# Shaping a minibinder around a tryptophan site

A tryptophan flanked by alanine and leucine marks this helical site on a VWA containing CoxE family protein from Nitrospirota, with charged side chains around the rim. The binder has 74 residues. All structures here are models, so read every effect on binding as a prediction rather than a measurement.

Target: MAPIVPDQTDLESQLGTLLRSGRTAGFSSERFDQCLRLIAQIPSPASQKAWFDLFYEQWTEFARTSDCLQGPLKESFESRLARLRAQIDQQQGRE

Starting binder: MSLAEAVIELARSGRISREEARRLIERFEREIEELGDDEGDRYFYLFYFFKYYFRRGLNREAFEELLRIAEALQ

In silico complex, binder last:
Amino acid sequence: MAPIVPDQTDLESQLGTLLRSGRTAGFSSERFDQCLRLIAQIPSPASQKAWFDLFYEQWTEFARTSDCLQGPLKESFESRLARLRAQIDQQQGRE
Amino acid sequence: MSLAEAVIELARSGRISREEARRLIERFEREIEELGDDEGDRYFYLFYFFKYYFRRGLNREAFEELLRIAEALQ
Repeated sequence: MAPIVPDQTDLESQLGTLLRSGRTAGFSSERFDQCLRLIAQIPSPASQKAWFDLFYEQWTEFARTSDCLQGPLKESFESRLARLRAQIDQQQGRE
Repeated sequence: MSLAEAVIELARSGRISREEARRLIERFEREIEELGDDEGDRYFYLFYFFKYYFRRGLNREAFEELLRIAEALQ
């Protein structure tokens, strides 16, 4: 039995909810982690890349304007983003 | 017409001027805040994808993706 399969539409809907919440309430550690996990599960490589880039842009704006995201926590999030980007790029070969 | 229908029409036309795209983005900004939380969240990701492709180029693949997303909202 394939363990994979949230439907891609369901994954995208959940991501939309989380990104809108992140825009208004910020990216807690839990919300950040949920976004990464959902993006990693997206089956279409093009959609996965697009969702990652959208999340990265929104998180970067949050991080730029947030007084409470500093130092080691910020670096931890940045490291996790870089790791996922590498996985996505490896999976696609490139954009 | 709804926001999803507007994106569908533009995606199927295969042409969009920069000015038409800008007007649609402004319409999203006005209208998405008027939607309830659940519906607003669904339209928010369509809006983000539209902006993503607007900045990177509205090519055939972009239009196909936007069409898929907008039709899922119907």

At the outset, the binder's third helix lays Phe44, Tyr48, Phe49 and Tyr52 against the target, while Glu65 and Arg68 reach over from its fourth. Each design is made from, and compared with, the best so far, called the parent. Mutations are always in the binder, and the residues they contact belong to the target.

## Phe49Leu

Phe49Leu reduces predicted binding. The parent's ring packs against target Ala50, Trp51 and Leu54, whereas the mutant yields no reliable complex. Leucine is still hydrophobic, but probably fits this patch less well than phenylalanine.

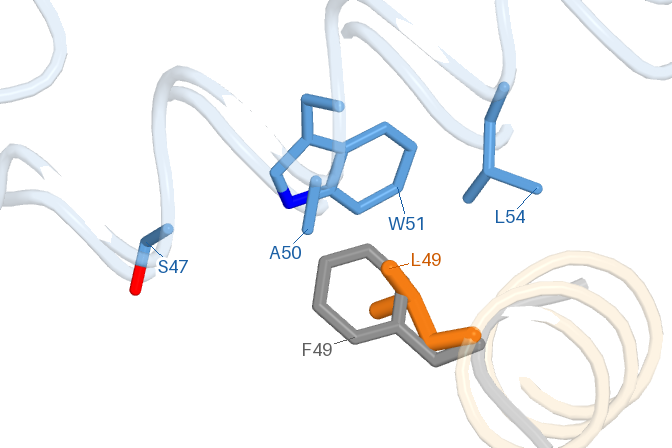
Phe49Leu beside Ala50, Trp51 and Leu54, with the old side chain gray, the new one orange and target residues blue. These views use one predicted model apiece and draw its polar contacts as dashes; the text goes by what most predictions agree on, which may be fewer bonds.

## Arg55Phe

Arg55Phe also underperforms in silico. Arg55 has no consistent partner in this parent, and the mutant cannot be placed with confidence, so the contacts offer no explanation.

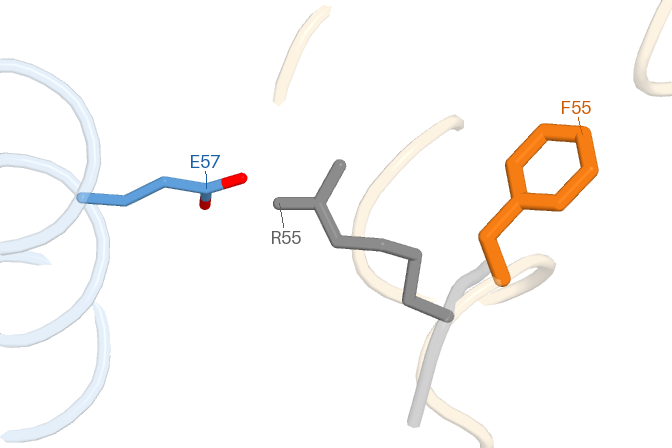
Arg55Phe, overlaid on the earlier pose, near target Glu57.

## Tyr45Pro

With Tyr45Pro, computed binding goes up sharply. The tyrosine only grazes target Gly16, while proline packs on both Gly16 and Trp51. The binder's Tyr48 also gains packing on Leu19 and Trp51 and a hydrogen bond to the Arg20 backbone. Glycine leaves room for a close approach, and the compact proline probably lets the helix use it. This design becomes the parent.

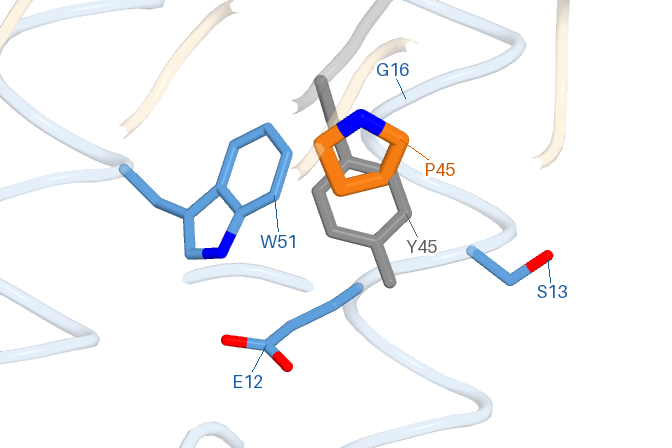
Tyr45Pro beside target Gly16 and Trp51.

## Arg55Lys

Arg55Lys is expected to be a weaker binder. In the new parent, Arg55 forms a salt bridge with target Glu57, which lysine only brushes. Charge alone seems insufficient here, perhaps because arginine reaches farther and offers more hydrogen-bond donors.

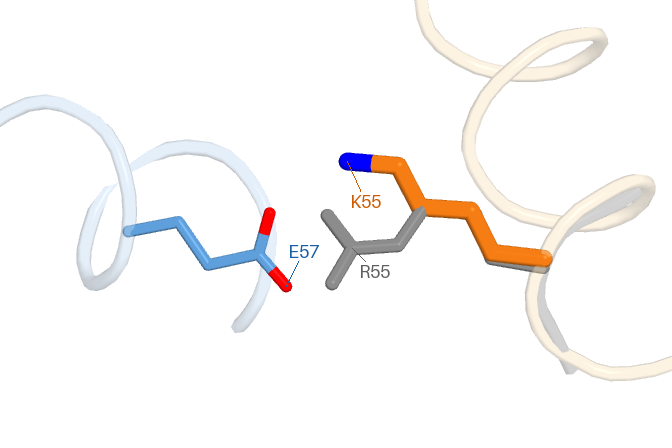
Arg55Lys near target Glu57.

## Arg55Tyr

Arg55Tyr is predicted to impair binding severely. The neutral ring gives up the Glu57 salt bridge and finds no lasting replacement, a plausible cause of the drop. The binder's Tyr48 also trades its hydrogen bond to the Arg20 backbone for one to Gln58.

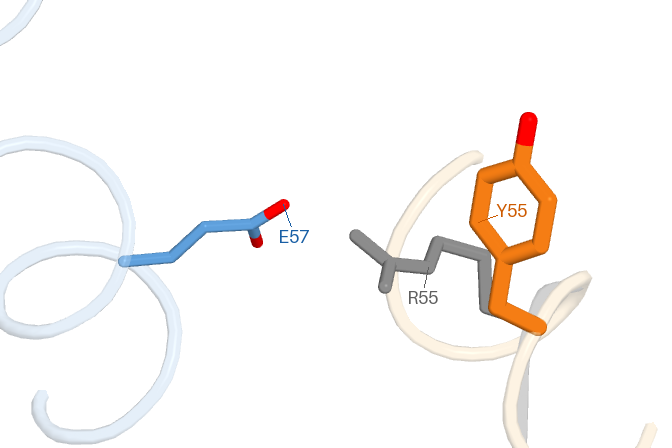
Arg55Tyr near target Glu57.

## Arg68Leu

Computed binding falls steeply with Arg68Leu. Arginine makes a salt bridge with target Glu12 and a hydrogen bond to Ser47. A leucine side chain can supply neither, which may be why no convincing pose emerges.

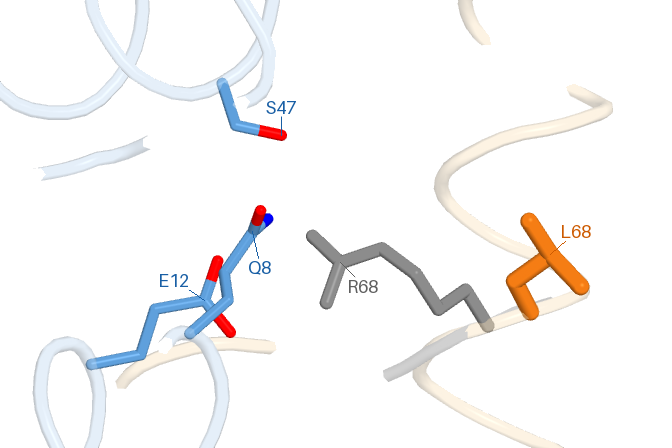
Arg68Leu near target Gln8, Glu12 and Ser47.

## Ile32Trp

Ile32Trp is expected to be a much weaker binder. On the second helix, Ile32 makes only glancing contact with target Arg20. Tryptophan does pack against it, but the binder's Tyr48 loses its hydrogen bond to that residue's backbone. The added bulk may disturb how the binder sits.

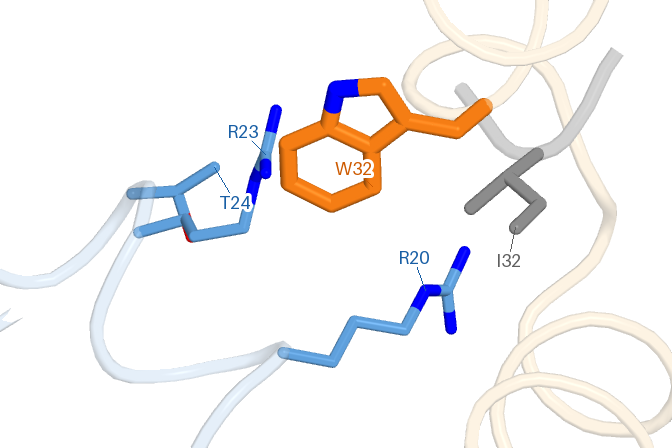
Ile32Trp near target Arg20, Arg23 and Thr24, with the old binder overlaid on the new pose.

## Ile32Ala

Predicted binding is greatly reduced by Ile32Ala, and the binder's placement becomes uncertain. The light touch on Arg20 hardly accounts for this. Since both larger and smaller side chains fare badly, isoleucine may be supporting the binder's own helix packing.

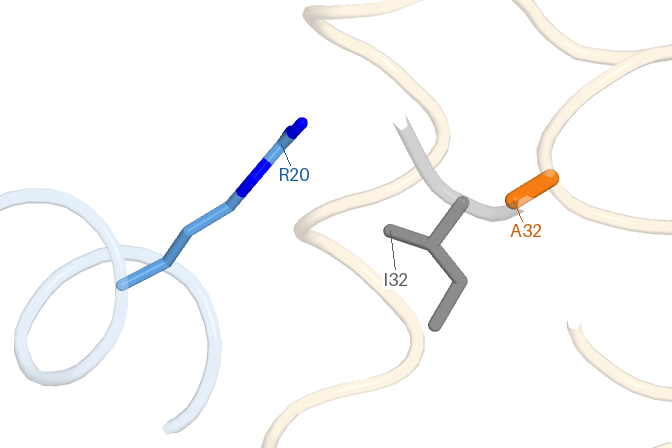
Ile32Ala, overlaid on the earlier pose, near target Arg20.

## Phe44Asp

Phe44Asp underperforms badly in silico. Phe44 packs against target Arg20 and Arg23, and the aspartate mutant has no dependable pose. Although its charge complements arginine, aspartate presumably cannot replace the broad nonpolar surface that lies along those long side chains.

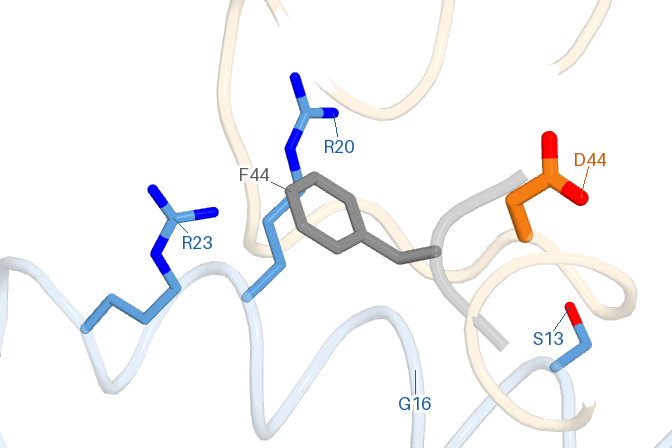
Phe44Asp, overlaid on the earlier pose, near target Gly16, Arg20 and Arg23.

## Asp41Asn/Phe50Leu

Predicted binding is improved by Asp41Asn/Phe50Leu. Asp41's salt bridge with target Arg20 becomes a hydrogen bond, and the asparagine also packs on Thr17. Binder position 50 has no persistent target contact before or after. The neutral amide may suit this spot, but an internal effect of Leu50 is also possible, and neither is tested alone. Both carry forward.

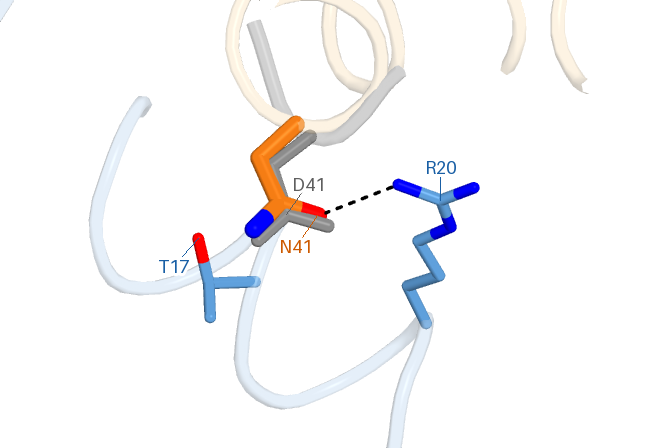
Asp41Asn beside target Thr17 and Arg20.

## Tyr48Arg

Tyr48Arg outperforms its parent in silico. Here the tyrosine packs on target Leu19 and Leu54 and hydrogen-bonds to the Leu19 backbone. Arginine keeps the Leu54 packing and adds a salt bridge with Glu57 and a hydrogen bond to Gln58, while the binder's Phe44 picks up Leu19. A nonpolar stem with a charged tip seems well matched to this edge of the hydrophobic patch. Arg48 is retained.

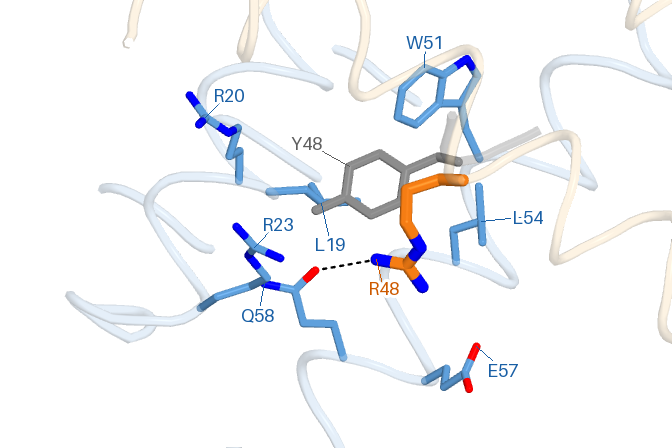
Tyr48Arg among target Leu19, Leu54, Glu57 and Gln58.

## Arg55His/Arg68Leu

Arg55His/Arg68Leu lowers computed binding drastically and leaves no trustworthy pose. It removes the arginines that pair with target Glu57 and Glu12, the latter also bonding to Ser47. Arg68Leu was already damaging alone, so the histidine's share is unknown.

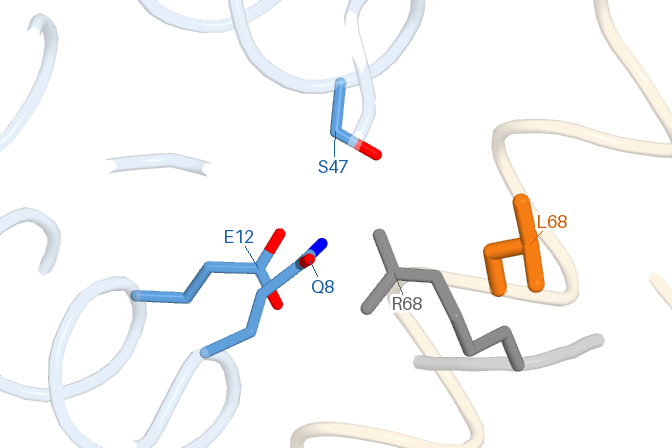
Arg68Leu near target Gln8, Glu12 and Ser47.

## Tyr53Met

Tyr53Met is predicted to impair binding heavily. The tyrosine only skims target Ala46 and Ala50, yet the mutant cannot be confidently positioned. Such light contacts explain little; the ring may help brace the binder itself.

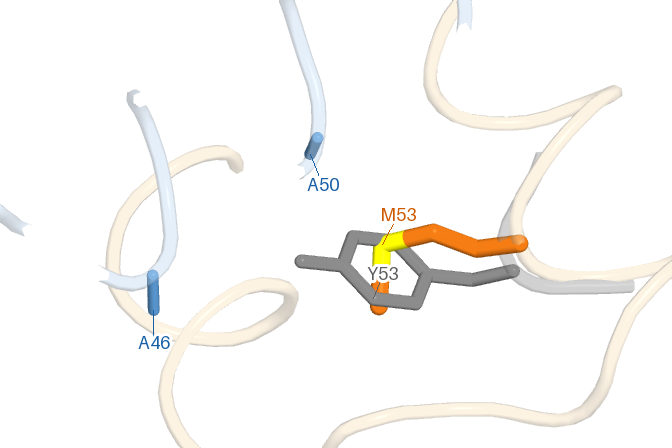
Tyr53Met near target Ala46 and Ala50.

## Phe44Tyr/Tyr52Met

Computed binding goes down markedly with Phe44Tyr/Tyr52Met. Tyr44 keeps the packing on target Leu19, Arg20 and Arg23 and gains a hydrogen bond to Gln58, but leaves Gly16. Met52 still packs on Asp53 and Leu54 and adds Glu57, but loses Ala50 and the hydrogen bond to Asp53.

Elsewhere, the binder's Arg48 loses its Glu57 salt bridge, Asp37 its backbone hydrogen bond to Arg20, and Glu61 its packing on Ala46. This suggests a wider shift that cannot be pinned on either mutation.

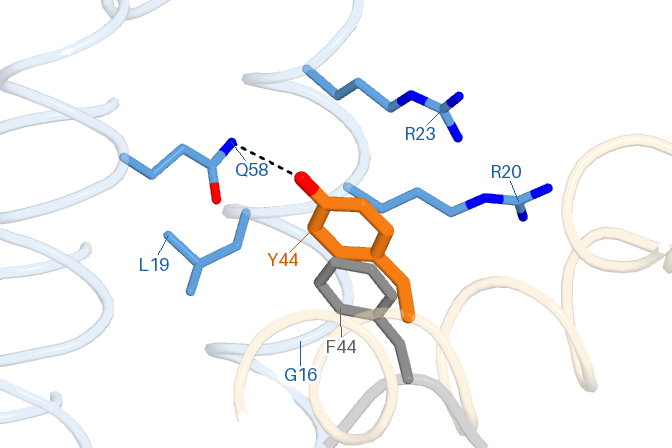
Phe44Tyr among target Gly16, Leu19, Arg20, Arg23 and Gln58.

## Phe49Tyr

Phe49Tyr is expected to be a far weaker binder, with no credible pose to inspect. The added hydroxyl may be hard to accommodate against target Ala50, Trp51 and Leu54. Together with the leucine result, this points to a need for both aromatic shape and nonpolar character.

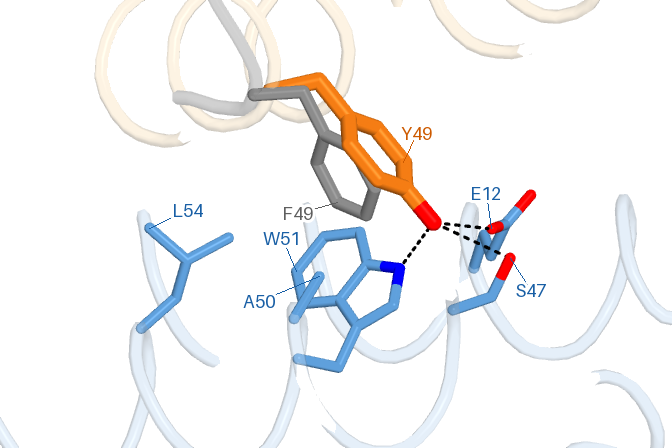
Phe49Tyr beside target Ala50, Trp51 and Leu54.

## Gly40Glu

Gly40Glu strongly reduces predicted binding. Glycine just reaches target Arg20, and the glutamate mutant gives no well-defined complex. Opposite charges might seem attractive, but there may be no room for a side chain, or the binder's backbone may need glycine here.

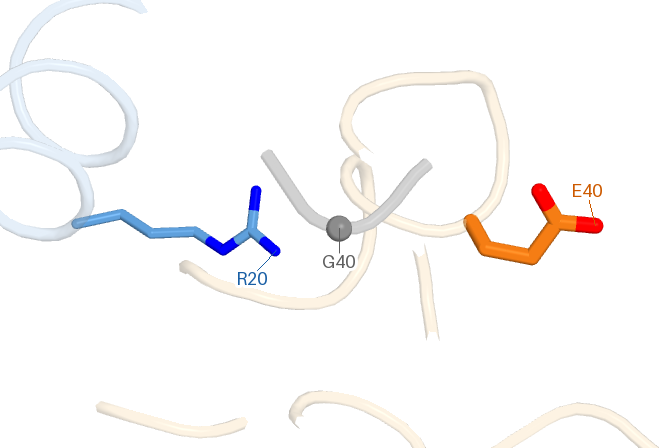
Gly40Glu, overlaid on the earlier pose, near target Arg20.

## Glu65Trp

In silico, Glu65Trp falls far behind the parent. Glu65 hydrogen-bonds to target Ser47 while sitting close to the like-charged Glu12. Tryptophan removes that charge, yet the pose becomes unreliable. Losing the polar contact or adding bulk probably outweighs any relief of repulsion.

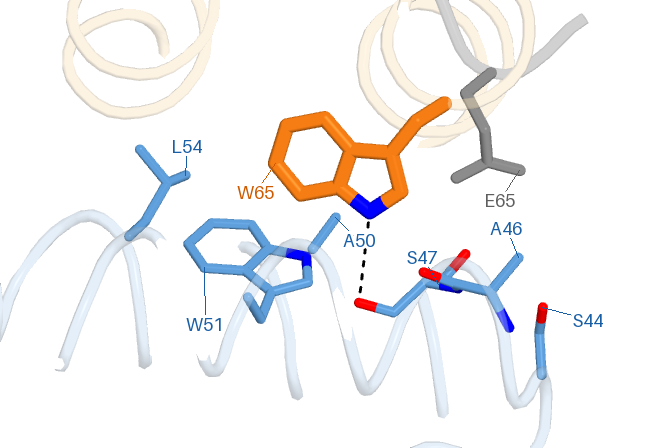
Glu65Trp near target Ser44, Ala46, Ser47 and Ala50.

## Tyr53Glu/Glu61Phe

Predicted binding is much reduced by Tyr53Glu/Glu61Phe. In the parent, Tyr53 lightly touches target Ala46 and Ala50, and Glu61 packs on Ala46; the mutant has no secure placement. The result echoes the earlier loss of Tyr53, though these two mutations cannot be separated.

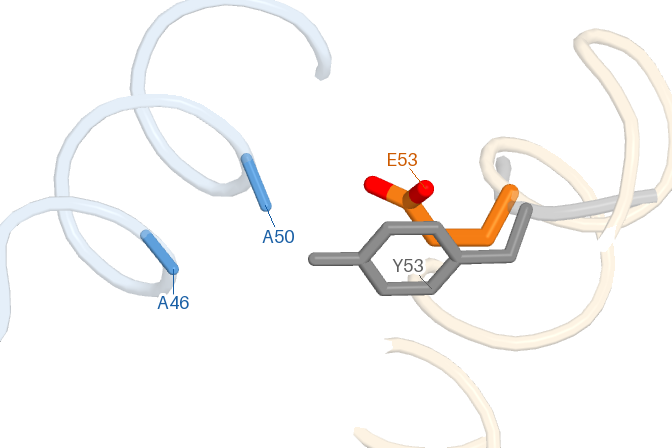
Tyr53Glu, overlaid on the earlier pose, near target Ala46 and Ala50.

## What the target wants from a binder

The best design carries Asp41Asn/Tyr45Pro/Tyr48Arg/Phe50Leu. Its interface is modeled with confidence, and it is predicted to bind far better than the start.

Final binder: MSLAEAVIELARSGRISREEARRLIERFEREIEELGDDEGNRYFPLFRFLKYYFRRGLNREAFEELLRIAEALQ

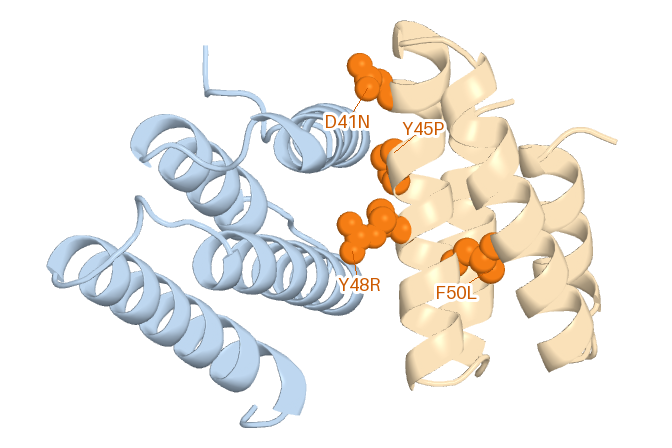
The whole final complex, with the target pale blue, the binder pale orange and side chains that differ from the start as orange spheres.

The predictions favor a close-fitting nonpolar center on the binder's third helix. Phe49 covers target Ala50, Trp51 and Leu54, compact Pro45 meets Gly16 and Trp51, and Phe44 spans Gly16, Leu19, Arg20 and Arg23. Tyr52 extends this surface and hydrogen-bonds to target Asp53.

Around that center, they favor polar side chains with the reach to meet a partner: Arg48 and Arg55 for target Glu57, Arg68 for Glu12 and Ser47, and Glu65 for Ser47. On the basic side, the binder's Glu33 pairs with Arg20 and Arg23, and Asn41, favored together with Leu50, hydrogen-bonds to Arg20.

The models argue against trading away Arg55 or Arg68, replacing Phe49 even with leucine or tyrosine, putting bulk at binder position 65, or adding acids at 40 or 44 just because target arginines are near. They also favor keeping the binder's Ile32, Gly40 and Tyr53, whose slight contacts understate their predicted importance.